Mutations in an antibody Fv directed at Pantoea FliT

The target was the flagellar protein FliT from Pantoea, possibly a single domain of it. The binder was an antibody Fv with a heavy chain (HC) and a light chain (LC). All structures were computed, and every verdict on binding came from a predicted score for the interface, never from a measurement.

Target sequence: MHSQQVSINVYALAIRKLAAAHQTGEDLSDVKHQVDAVIQAMKEEMAVDKMVQIEMWGELLTILDSCSRNTAHPSWITVINHARYRVKSRKNTAVQYYRQISA

Starting Fv: VH: QVQLQQWGAGLLKPSETLSLTCGVYGESLGNYIWSWVRQPPGKRLEWIGEIFSIGLPLYHPSLKSRVTISLDMSKNQFSLNLTSVTAADTAVYFCARRGSDPHAPHDPWGQGTLVTVSS VL: DIQMTQSPSFVSASVGDRVTITCRASQGYDNEVAWYQQKPGKAPKLVIYAASNLQSGVPSRFSGSGSGTEFTLTISSLQPEDFATYYCQHYLFYGSFGQGTKLEIK

Computed backbone of the complex, before any changes:
């Protein structure tokens, strides 16, 4: 199967809907696993250019940061913050790798 | 212009599996969310579930144990399976696209398929 | 789960009338609320998205407003083609729909 580049908005919306699923009663451990799978799917679809990867992670993180500021429900916040932590970790890893290659 | 066309068997007996397919014409399945919605006769629209182009399905909790939504990227199609049907599952079933923009709603919709579960 | 409660269930009105339909969400969230028009035997047609945005190709006599838990659809001057059933939907979570409002000619 040939993969095409998927817009950041699809991953962001998937994470928002998983946060909503937890808010309506889905088990937190299951939701976190699915969030991690979404972030892994994004990594597998990324371009090989590390600067493009850093930009993609940065864009997703910006969207998630906005969600974190605007949410009213603790269950929602818990899932969004998990996603933010994982995306930030991926971005930091990409930045460190890029610095090693450029140095 | 994007068009959704749907097909599948419209008459089922209790305990059978409902199986519908939606073909997408005018664009690829990528970058979108693909949904199934049903409408029992004379009643409100009822969201069943959706599948993201990345392969993640989400289902309404009341149907989660019986529903499977799948993508077929090679045929540019997505499908609905609903197991163990009863008369309560009689409805017009619609497929619909949802855009990847967080504010995008369901548009366009398929033509609808009446599924009748005999008693 | 968000429950959407729509009122009135039925409106009898004349061409040229102003009609307002209300939808209430069981919980307040973002403004991811859509309004659909549905005619008998047809799929729903999108009218309003994100509470207040008019869908391309929909006449400007349609407008949407609201935030939090209360949302409205207004038709400023009814035309013959506007007689249909209207549904609201909150599409962030499980895509919950209102019960519908049937708009009939008086």
């Amino acid at each position: 199967m040939h993969s095409q580049q998927v817009s950041i908005n699809v991953y962001a919306l998937a994470i928002r809907k998983l946060a909503a699923a937890h808010q309506t009663g889905e088990d937190l451990s299951d939701v976190k696993h699915q969030v991690d799978a979404v972030i892994q799917a994004m990594k597998e679809e990324m371009a090989v250019d590390k600067m493009v990867q850093i930009e993609m992670w940065g864009e997703l993180l910006t969207i998630l940061d906005s969600c974190s500021r605007n949410t009213a429900h603790p269950s929602w916040i818990t899932v969004i913050n998990h996603a933010r932590y994982r995306v930030k970790s991926r971005k930091n890893t990409a930045v460190q790798y890029y610095r090693q290659i450029s140095a | 212009q994007v068009q959704l066309q749907q097909w599948g068997a419209g008459l089922l007996k209790p305990s059978e599996t409902l199986s519908l397919t939606c073909g997408v014409y005018g664009e690829s399945l990528g970058n979108y969310i693909w949904s199934w919605v049903r409408q029992p006769p004379g009643k409100r629209l009822e969201w069943i579930g959706e599948i993201f182009s990345i392969g993640l399905p989400l289902y309404h909790p009341s149907l989660k144990s019986r529903v499977t939504i799948s993508l077929d990227m090679s045929k540019n199609q997505f499908s609905l399976n609903l197991t163990s049907v009863t008369a309560a599952d009689t409805a017009v079933y619609f497929c619909a696209r949802r855009g990847s923009d967080p504010h995008a709603p369901h548009d366009p919709w398929g033509q609808g398929t009446l599924v009748t579960v005999s008693s | 789960d968000i429950q959407m409660t729509q009122s009135p269930s039925f409106v009898s009105a004349s061409v040229g009338d102003r009609v307002t339909i209300t939808c209430r969400a069981s919980q307040g969230y973002d403004n991811e609320v859509a309004w659909y028009q549905q005619k008998p035997g047809k799929a729903p047609k999108l009218v309003i998205y994100a509470a207040s945005n008019l869908q391309s190709g929909v006449p400007s006599r349609f407008s949407g407003s609201g935030s939090g838990t209360e949302f409205t659809l207004t038709i400023s001057s009814l035309q013959p083609e506007d007689f249909a059933t209207y549904y609201c939907q909150h599409y962030l979570f499980y895509g919950s729909f209102g019960q519908g409002t049937k708009l009939e000619i008086k």

Numbering is sequential along each chain, without an antibody numbering scheme. Antibody residues carry HC or LC, and all others belong to FliT.

The site centred on the helical stretch from Asn9 to Thr24, with neighbouring loop residues such as Val6 and Glu26, plus Val38 and Trp76 from later in the chain. It offered a hydrophobic patch around Val10, Leu13 and Ala14, next to the positive charges of Arg16 and Lys17. Each variant was built on the best design so far, called the template, and compared with it.

1. HC H103G removed a CDR-H3 histidine that had no steady contact with the target. The variant ranked better and became the template. The glycine made no contact either, but HC Asp101 gained a hydrogen bond to Asn9, HC Ile54 reached Val10, and LC Tyr29 moved from Gln23 to Trp76. HC Pro102 loosened its hold on Asn9. The effect was probably indirect, with glycine letting the loop settle differently.

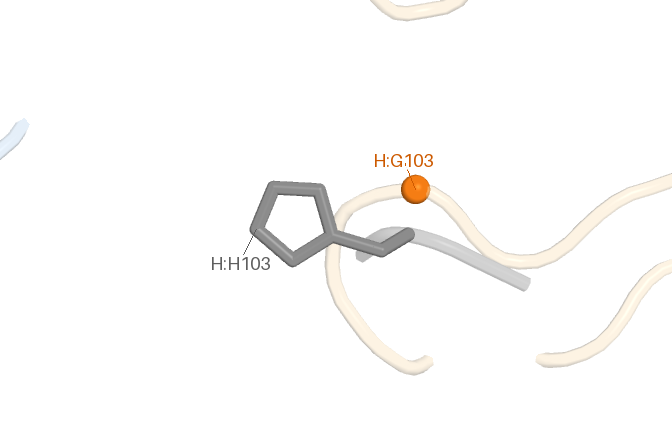
HC H103G, with the old side chain in gray and the new residue in orange; target residues are blue in close-ups, but none is near enough to appear here. Only one of the repeated predictions is pictured each time, with dashes for its possible hydrogen bonds; the text goes by what most predictions agree on, which may be fewer bonds.

2. The next variant combined HC N31I + HC S100M + LC F93L + LC Y94E. HC Asn31 had grazed Ser7 and Val10, and HC Ser100 had rested against Asn9 and Val10. LC Phe93 had covered Ala20, Gln23 and Thr24, with a backbone hydrogen bond to Lys17, while LC Tyr94 had touched Ala21 and hydrogen-bonded to Thr24 and Glu26. The set was predicted to be very harmful, and the complex could no longer be modelled with confidence. A glutamate near Glu26 or a long methionine in place of serine might have been responsible, but the mutations could not be separated.

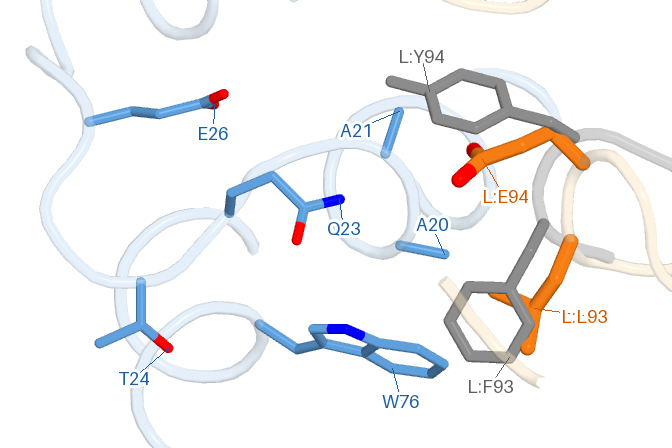
LC F93L + LC Y94E beside target Ala20, Ala21, Gln23, Thr24 and Glu26.

3. HC G30I added a side chain at a CDR-H1 position that had no lasting contact. This variant was superior by the score and was carried forward. The isoleucine lay against Gln4 and Val6, while LC Tyr29 regained Gln23 and left Thr71. A branched hydrophobic group probably helped by burying surface on the target's N-terminal loop that glycine could not reach.

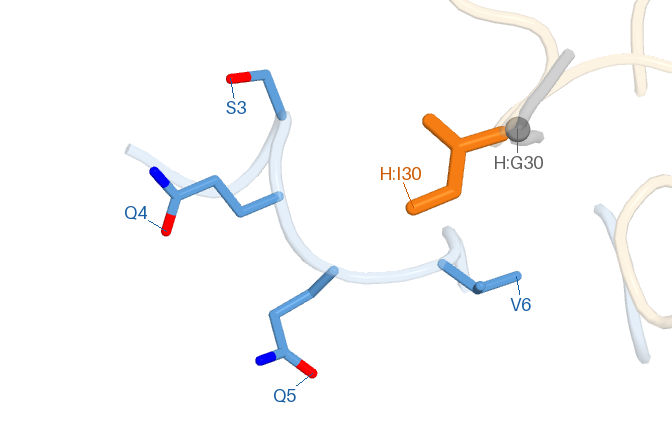
HC G30I next to target Ser3, Gln4, Gln5 and Val6.

4. LC F93R replaced the CDR-L3 ring that spanned Ala20, Gln23 and Thr24. It ranked far worse. The arginine kept the backbone bond to Lys17 and the contact with Ala20, even hydrogen-bonding to the Ala20 backbone, but it let go of Gln23 and Thr24. The salt bridge from HC Lys64 to Glu26 and the bond from LC Tyr94 to Glu26 also disappeared. A flexible cation seemed a poor substitute for a flat ring on this helix, which already carried positive charge.

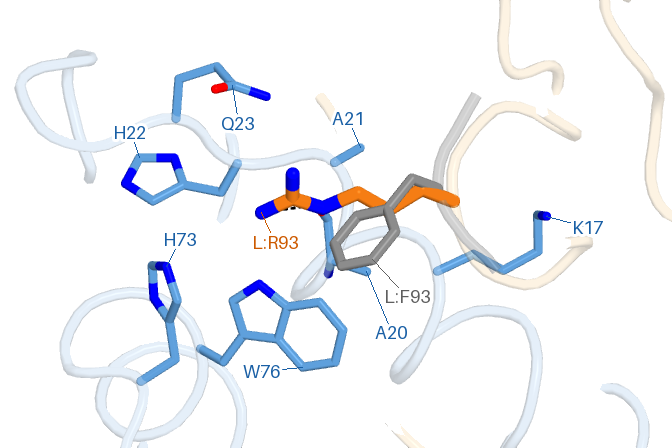
LC F93R with target Lys17, Ala20, Ala21 and Gln23.

5. In HC N31F + HC G99S + LC Y29K + LC D30F, the two HC positions had supplied a hydrogen bond to the Ser7 backbone and a faint contact with Leu13, respectively. LC Tyr29 had leaned on Gln23, and LC Asp30 had formed a salt bridge with Arg16. The variant was far inferior by the score, with no reliable placement on the target. Removing an acidic partner of Arg16 while adding a lysine next door was one plausible cause.

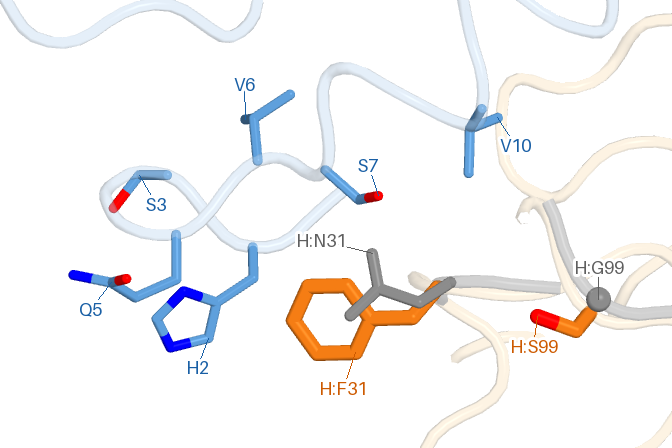
HC N31F + HC G99S near target Gln5, Val6, Ser7 and Val10.

6. HC S53F + HC R98Y + HC S100T + LC L92F came next. HC Ser53 had brushed Val6 and Val10, HC Arg98 had touched Leu13 while lying near the like charges of Arg16 and Lys17, and HC Ser100 had met Asn9 and Val10. LC Leu92 had contacted Arg16 and Trp76, with a backbone bond to Lys17. The combination was predicted to be harmful. HC Phe53 reached Val10 and Tyr11, HC Tyr98 met Leu13 and Lys17, and LC Phe92 met Leu13, Arg16 and Lys17. However, HC Thr100 made no steady contact, LC Phe92 lost Trp76 and the backbone bond, and HC Ile30, HC Phe52 and HC Ile54 each gave up a contact. The added bulk may have displaced residues that already fitted.

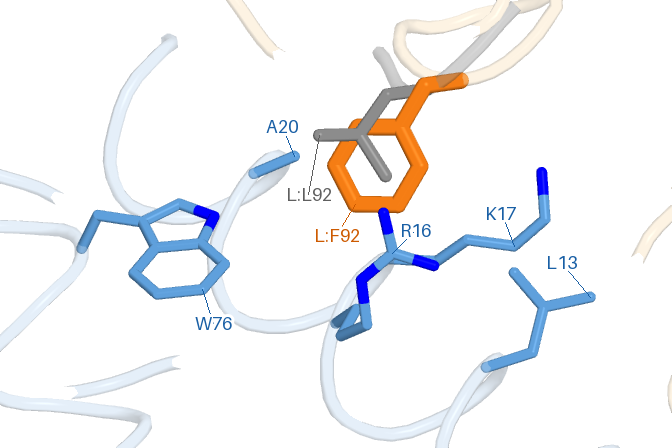
LC L92F among target Leu13, Arg16, Lys17, Ala20 and Trp76.

7. HC L29F + HC P57A + HC S100A + LC E32D involved two peripheral residues and two at the interface. HC Leu29 had no steady contact and HC Pro57 only skimmed Gln34, whereas HC Ser100 sat on Asn9 and Val10 and LC Glu32 paired with Arg16. The variant ranked better, and all four mutations entered the template. HC Ala100 and LC Asp32 preserved their predecessors' contacts, HC Phe29 and HC Ala57 made no steady ones, and HC Leu56 gained Ala14. Subtle improvements in fit were possible, but the contacts did not show which mutation mattered.

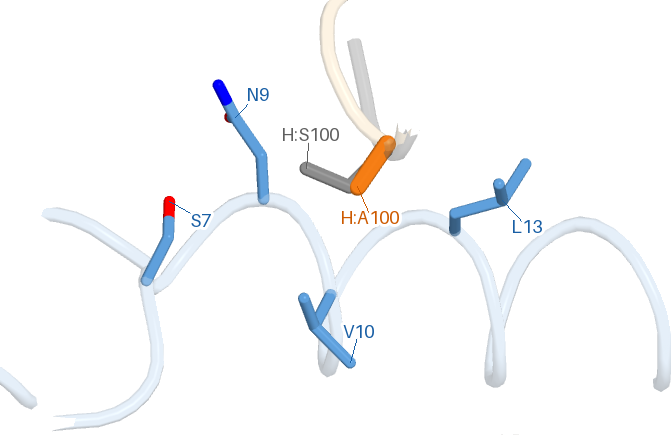
HC S100A facing target Ser7, Asn9, Val10 and Leu13.

8. HC A100P changed the new alanine, which contacted Asn9 and Val10. By the score it was inferior. Proline touched the same residues, so the contacts offered no explanation. Its ring may have constrained the CDR-H3 backbone unfavourably.

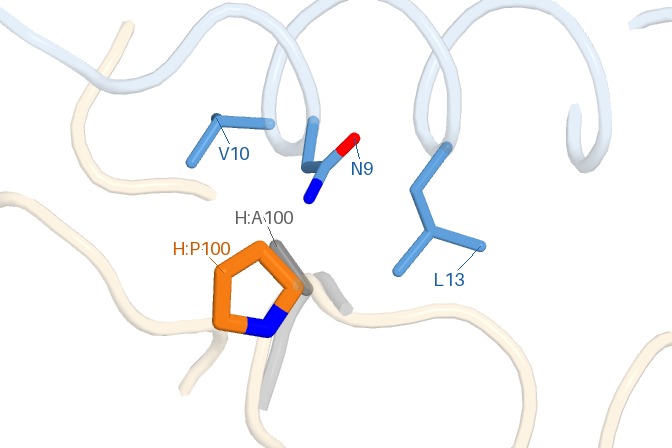
HC A100P by target Asn9, Val10 and Leu13.

9. HC G99V altered a glycine at the very edge of contact with Leu13. The mutation was predicted to be strongly harmful. Valine touched Leu13 just as lightly, and LC Phe93 lost its backbone bond to Lys17. The loop probably needed the compactness or backbone freedom of glycine, with the disturbance spreading to the LC.

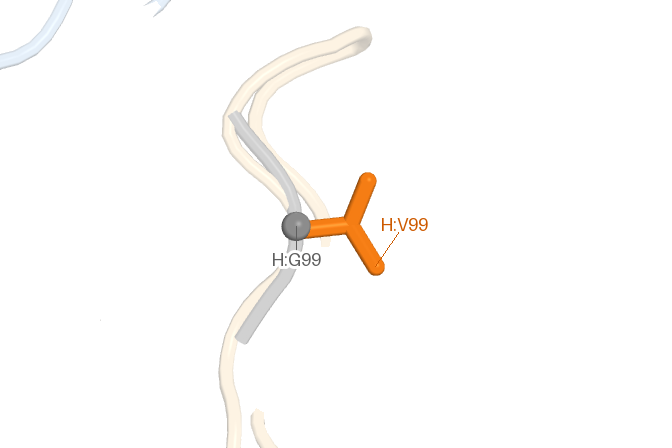
HC G99V, with no target residue near enough to be drawn.

10. HC P102L exchanged a CDR-H3 proline that made only glancing contact with Asn9. The result ranked worse, although the leucine reached Arg16. Proline may have been more useful for shaping the loop than leucine was for adding contact.

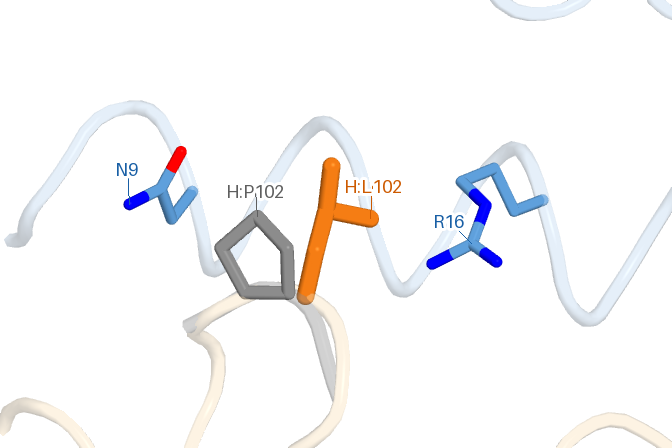
HC P102L with target Asn9 and Arg16.

11. The variant HC I33L + LC Y29W + LC Y91I + LC Y94N affected both chains. HC Ile33 had rested on Leu13, LC Tyr29 had lain against Trp76 and hydrogen-bonded to it, LC Tyr91 had grazed Lys17, and LC Tyr94 had bonded to Thr24 and Glu26. It was inferior by the score. HC Leu33 and LC Ile91 kept the old contacts, and LC Trp29 spread over Gln23, Thr71, His73 and Trp76. LC Asn94 made neither hydrogen bond and only just reached Lys17 and Thr24, making the shorter side chain a likely, though unproven, contributor.

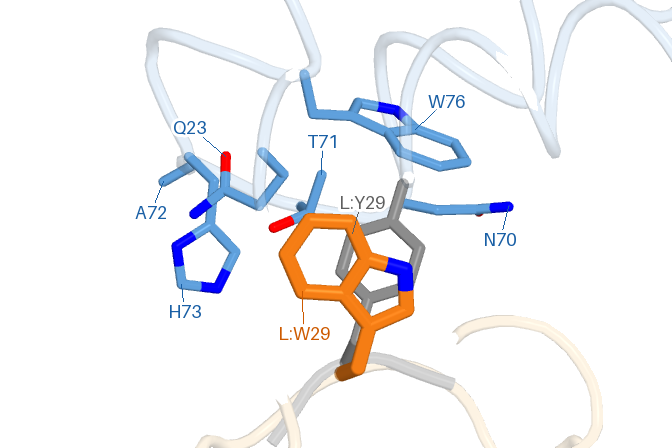
LC Y29W near target Gln23, Thr71, His73 and Trp76.

12. HC I33M + HC R98N + HC D101E + LC L92K changed two HC residues that contacted Leu13, the aspartate bonded to Asn9, and the leucine against Arg16 and Trp76. This set ranked much worse. HC Met33 touched Leu13 and Lys17 and HC Glu101 kept the Asn9 bond, but HC Asn98 lost contact and LC Lys92 retained only the backbone bond to Lys17. HC Ile54 also left Val10. Lost packing and a new positive charge near Arg16 may have outweighed any relief from removing HC Arg98.

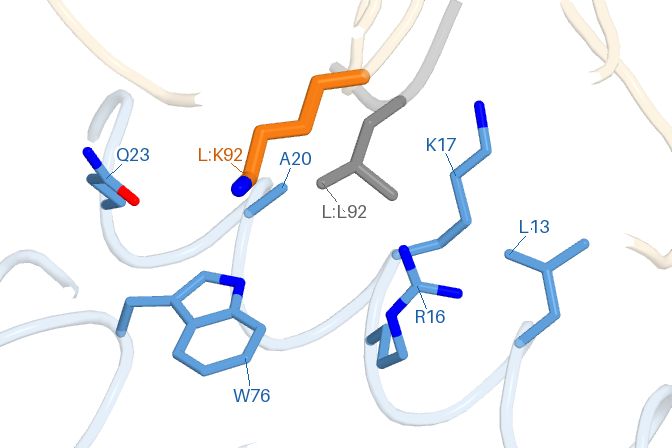
LC L92K amid target Leu13, Arg16, Lys17 and Trp76.

13. HC F52I replaced the CDR-H2 ring lying across Leu13, Ala14 and Lys17. The predicted harm was large. Isoleucine reached only Ala14, and HC Ile54 lost Val10. Hydrophobicity alone appeared insufficient where a broad ring had bridged successive helical turns.

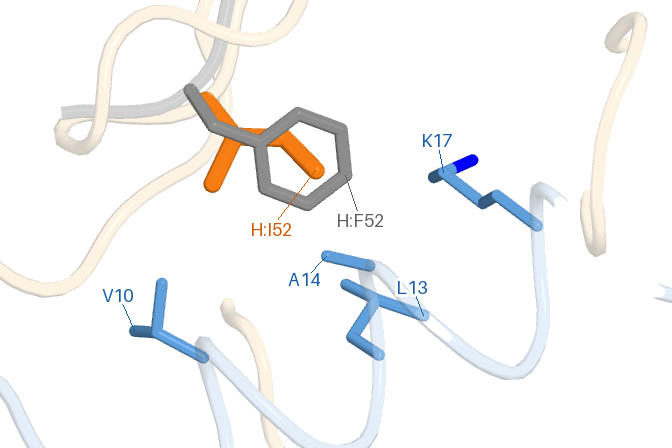
HC F52I opposite target Val10, Leu13, Ala14 and Lys17.

14. HC I30N + HC G99D + LC Y29G + LC F93M revisited four positions. Their contacts had been, in order, Gln4 and Val6, the edge of Leu13, Trp76, and the Ala20 to Thr24 surface. The variant was markedly inferior by the score. HC Asn30 scarcely reached Gln4, HC Asp99 remained marginal, LC Gly29 made no steady contact, and LC Met93 lost Gln23. LC Leu92 also slipped off Trp76. Reduced packing and the loss of HC Gly99 could both have contributed.

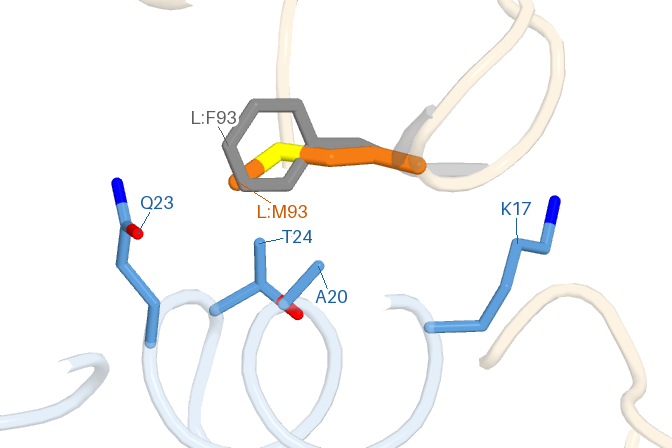
LC F93M alongside target Lys17, Ala20, Gln23 and Thr24.

15. LC Y29W was tested alone, replacing the tyrosine that touched and hydrogen-bonded to Trp76. It was predicted to be harmless but no improvement, so the template was kept. Tryptophan contacted His73 and Trp76 without the hydrogen bond, apparently an even trade. This suggested that the decline in variant 11 arose from the other mutations or their combination.

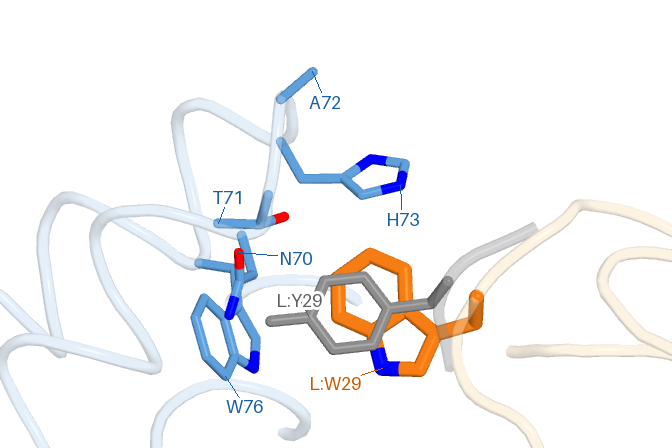
LC Y29W next to target Thr71, His73 and Trp76.

16. HC A100Q lengthened the side chain facing Asn9 and Val10. It ranked far worse. Glutamine made only weak contact with Ser7, Asn9 and Val10, while HC Ile54 lost Val10 and HC Arg98 lost Leu13. The space was probably too tight, so that the longer side chain pushed its neighbours off the helix.

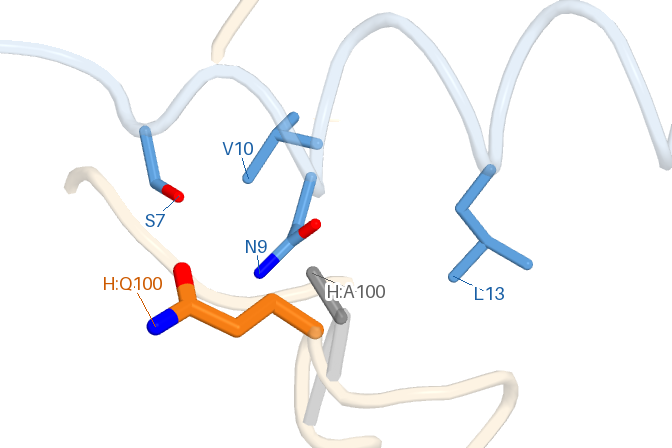
HC A100Q with target Ser7, Asn9, Val10 and Leu13.

The best design was variant 7, carrying HC L29F + HC G30I + HC P57A + HC S100A + HC H103G + LC E32D. It ranked far better than the starting Fv, and its interface was predicted with confidence.

Final Fv: VH: QVQLQQWGAGLLKPSETLSLTCGVYGESFINYIWSWVRQPPGKRLEWIGEIFSIGLALYHPSLKSRVTISLDMSKNQFSLNLTSVTAADTAVYFCARRGADPGAPHDPWGQGTLVTVSS VL: DIQMTQSPSFVSASVGDRVTITCRASQGYDNDVAWYQQKPGKAPKLVIYAASNLQSGVPSRFSGSGSGTEFTLTISSLQPEDFATYYCQHYLFYGSFGQGTKLEIK

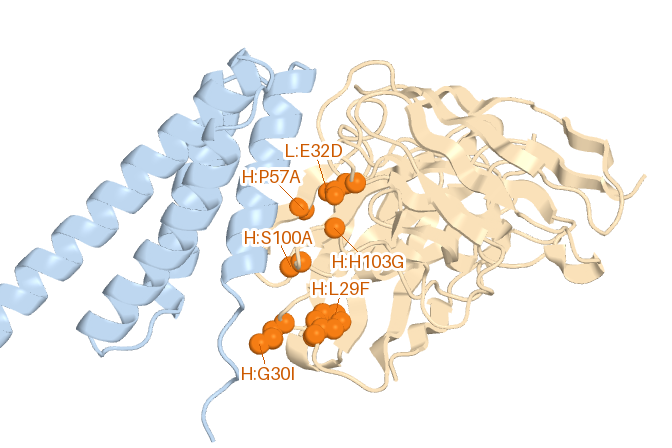
The whole final complex, with FliT in pale blue, the Fv in pale orange and the side chains that differ from the start as orange spheres.

The predictions favoured a hydrophobic HC surface along the target helix: an aromatic ring at HC 52 across Leu13, Ala14 and Lys17, flanked by aliphatic residues at HC 33, 54, 56 and 58. Isoleucine at HC 30 extended it to Gln4 and Val6. In CDR-H3 they favoured glycine at HC 99 and 103, a small residue such as alanine at HC 100, and proline at HC 102.

The best-ranked design met Arg16 with LC Asp30 and LC Asp32, and Lys17 with HC Glu50 and the backbone of LC 92 and 93, although these pairings were not tested singly. It also kept LC Leu92 against Arg16 and Trp76, LC Phe93 over Ala20, Gln23 and Thr24, and LC Tyr94 bonded to Thr24 and Glu26. Either tyrosine or tryptophan suited LC 29. The predictions argued against extra bulk at HC 99 or 100, loss of the rings at HC 52 or LC 93, and new positive charges near Arg16 and Lys17.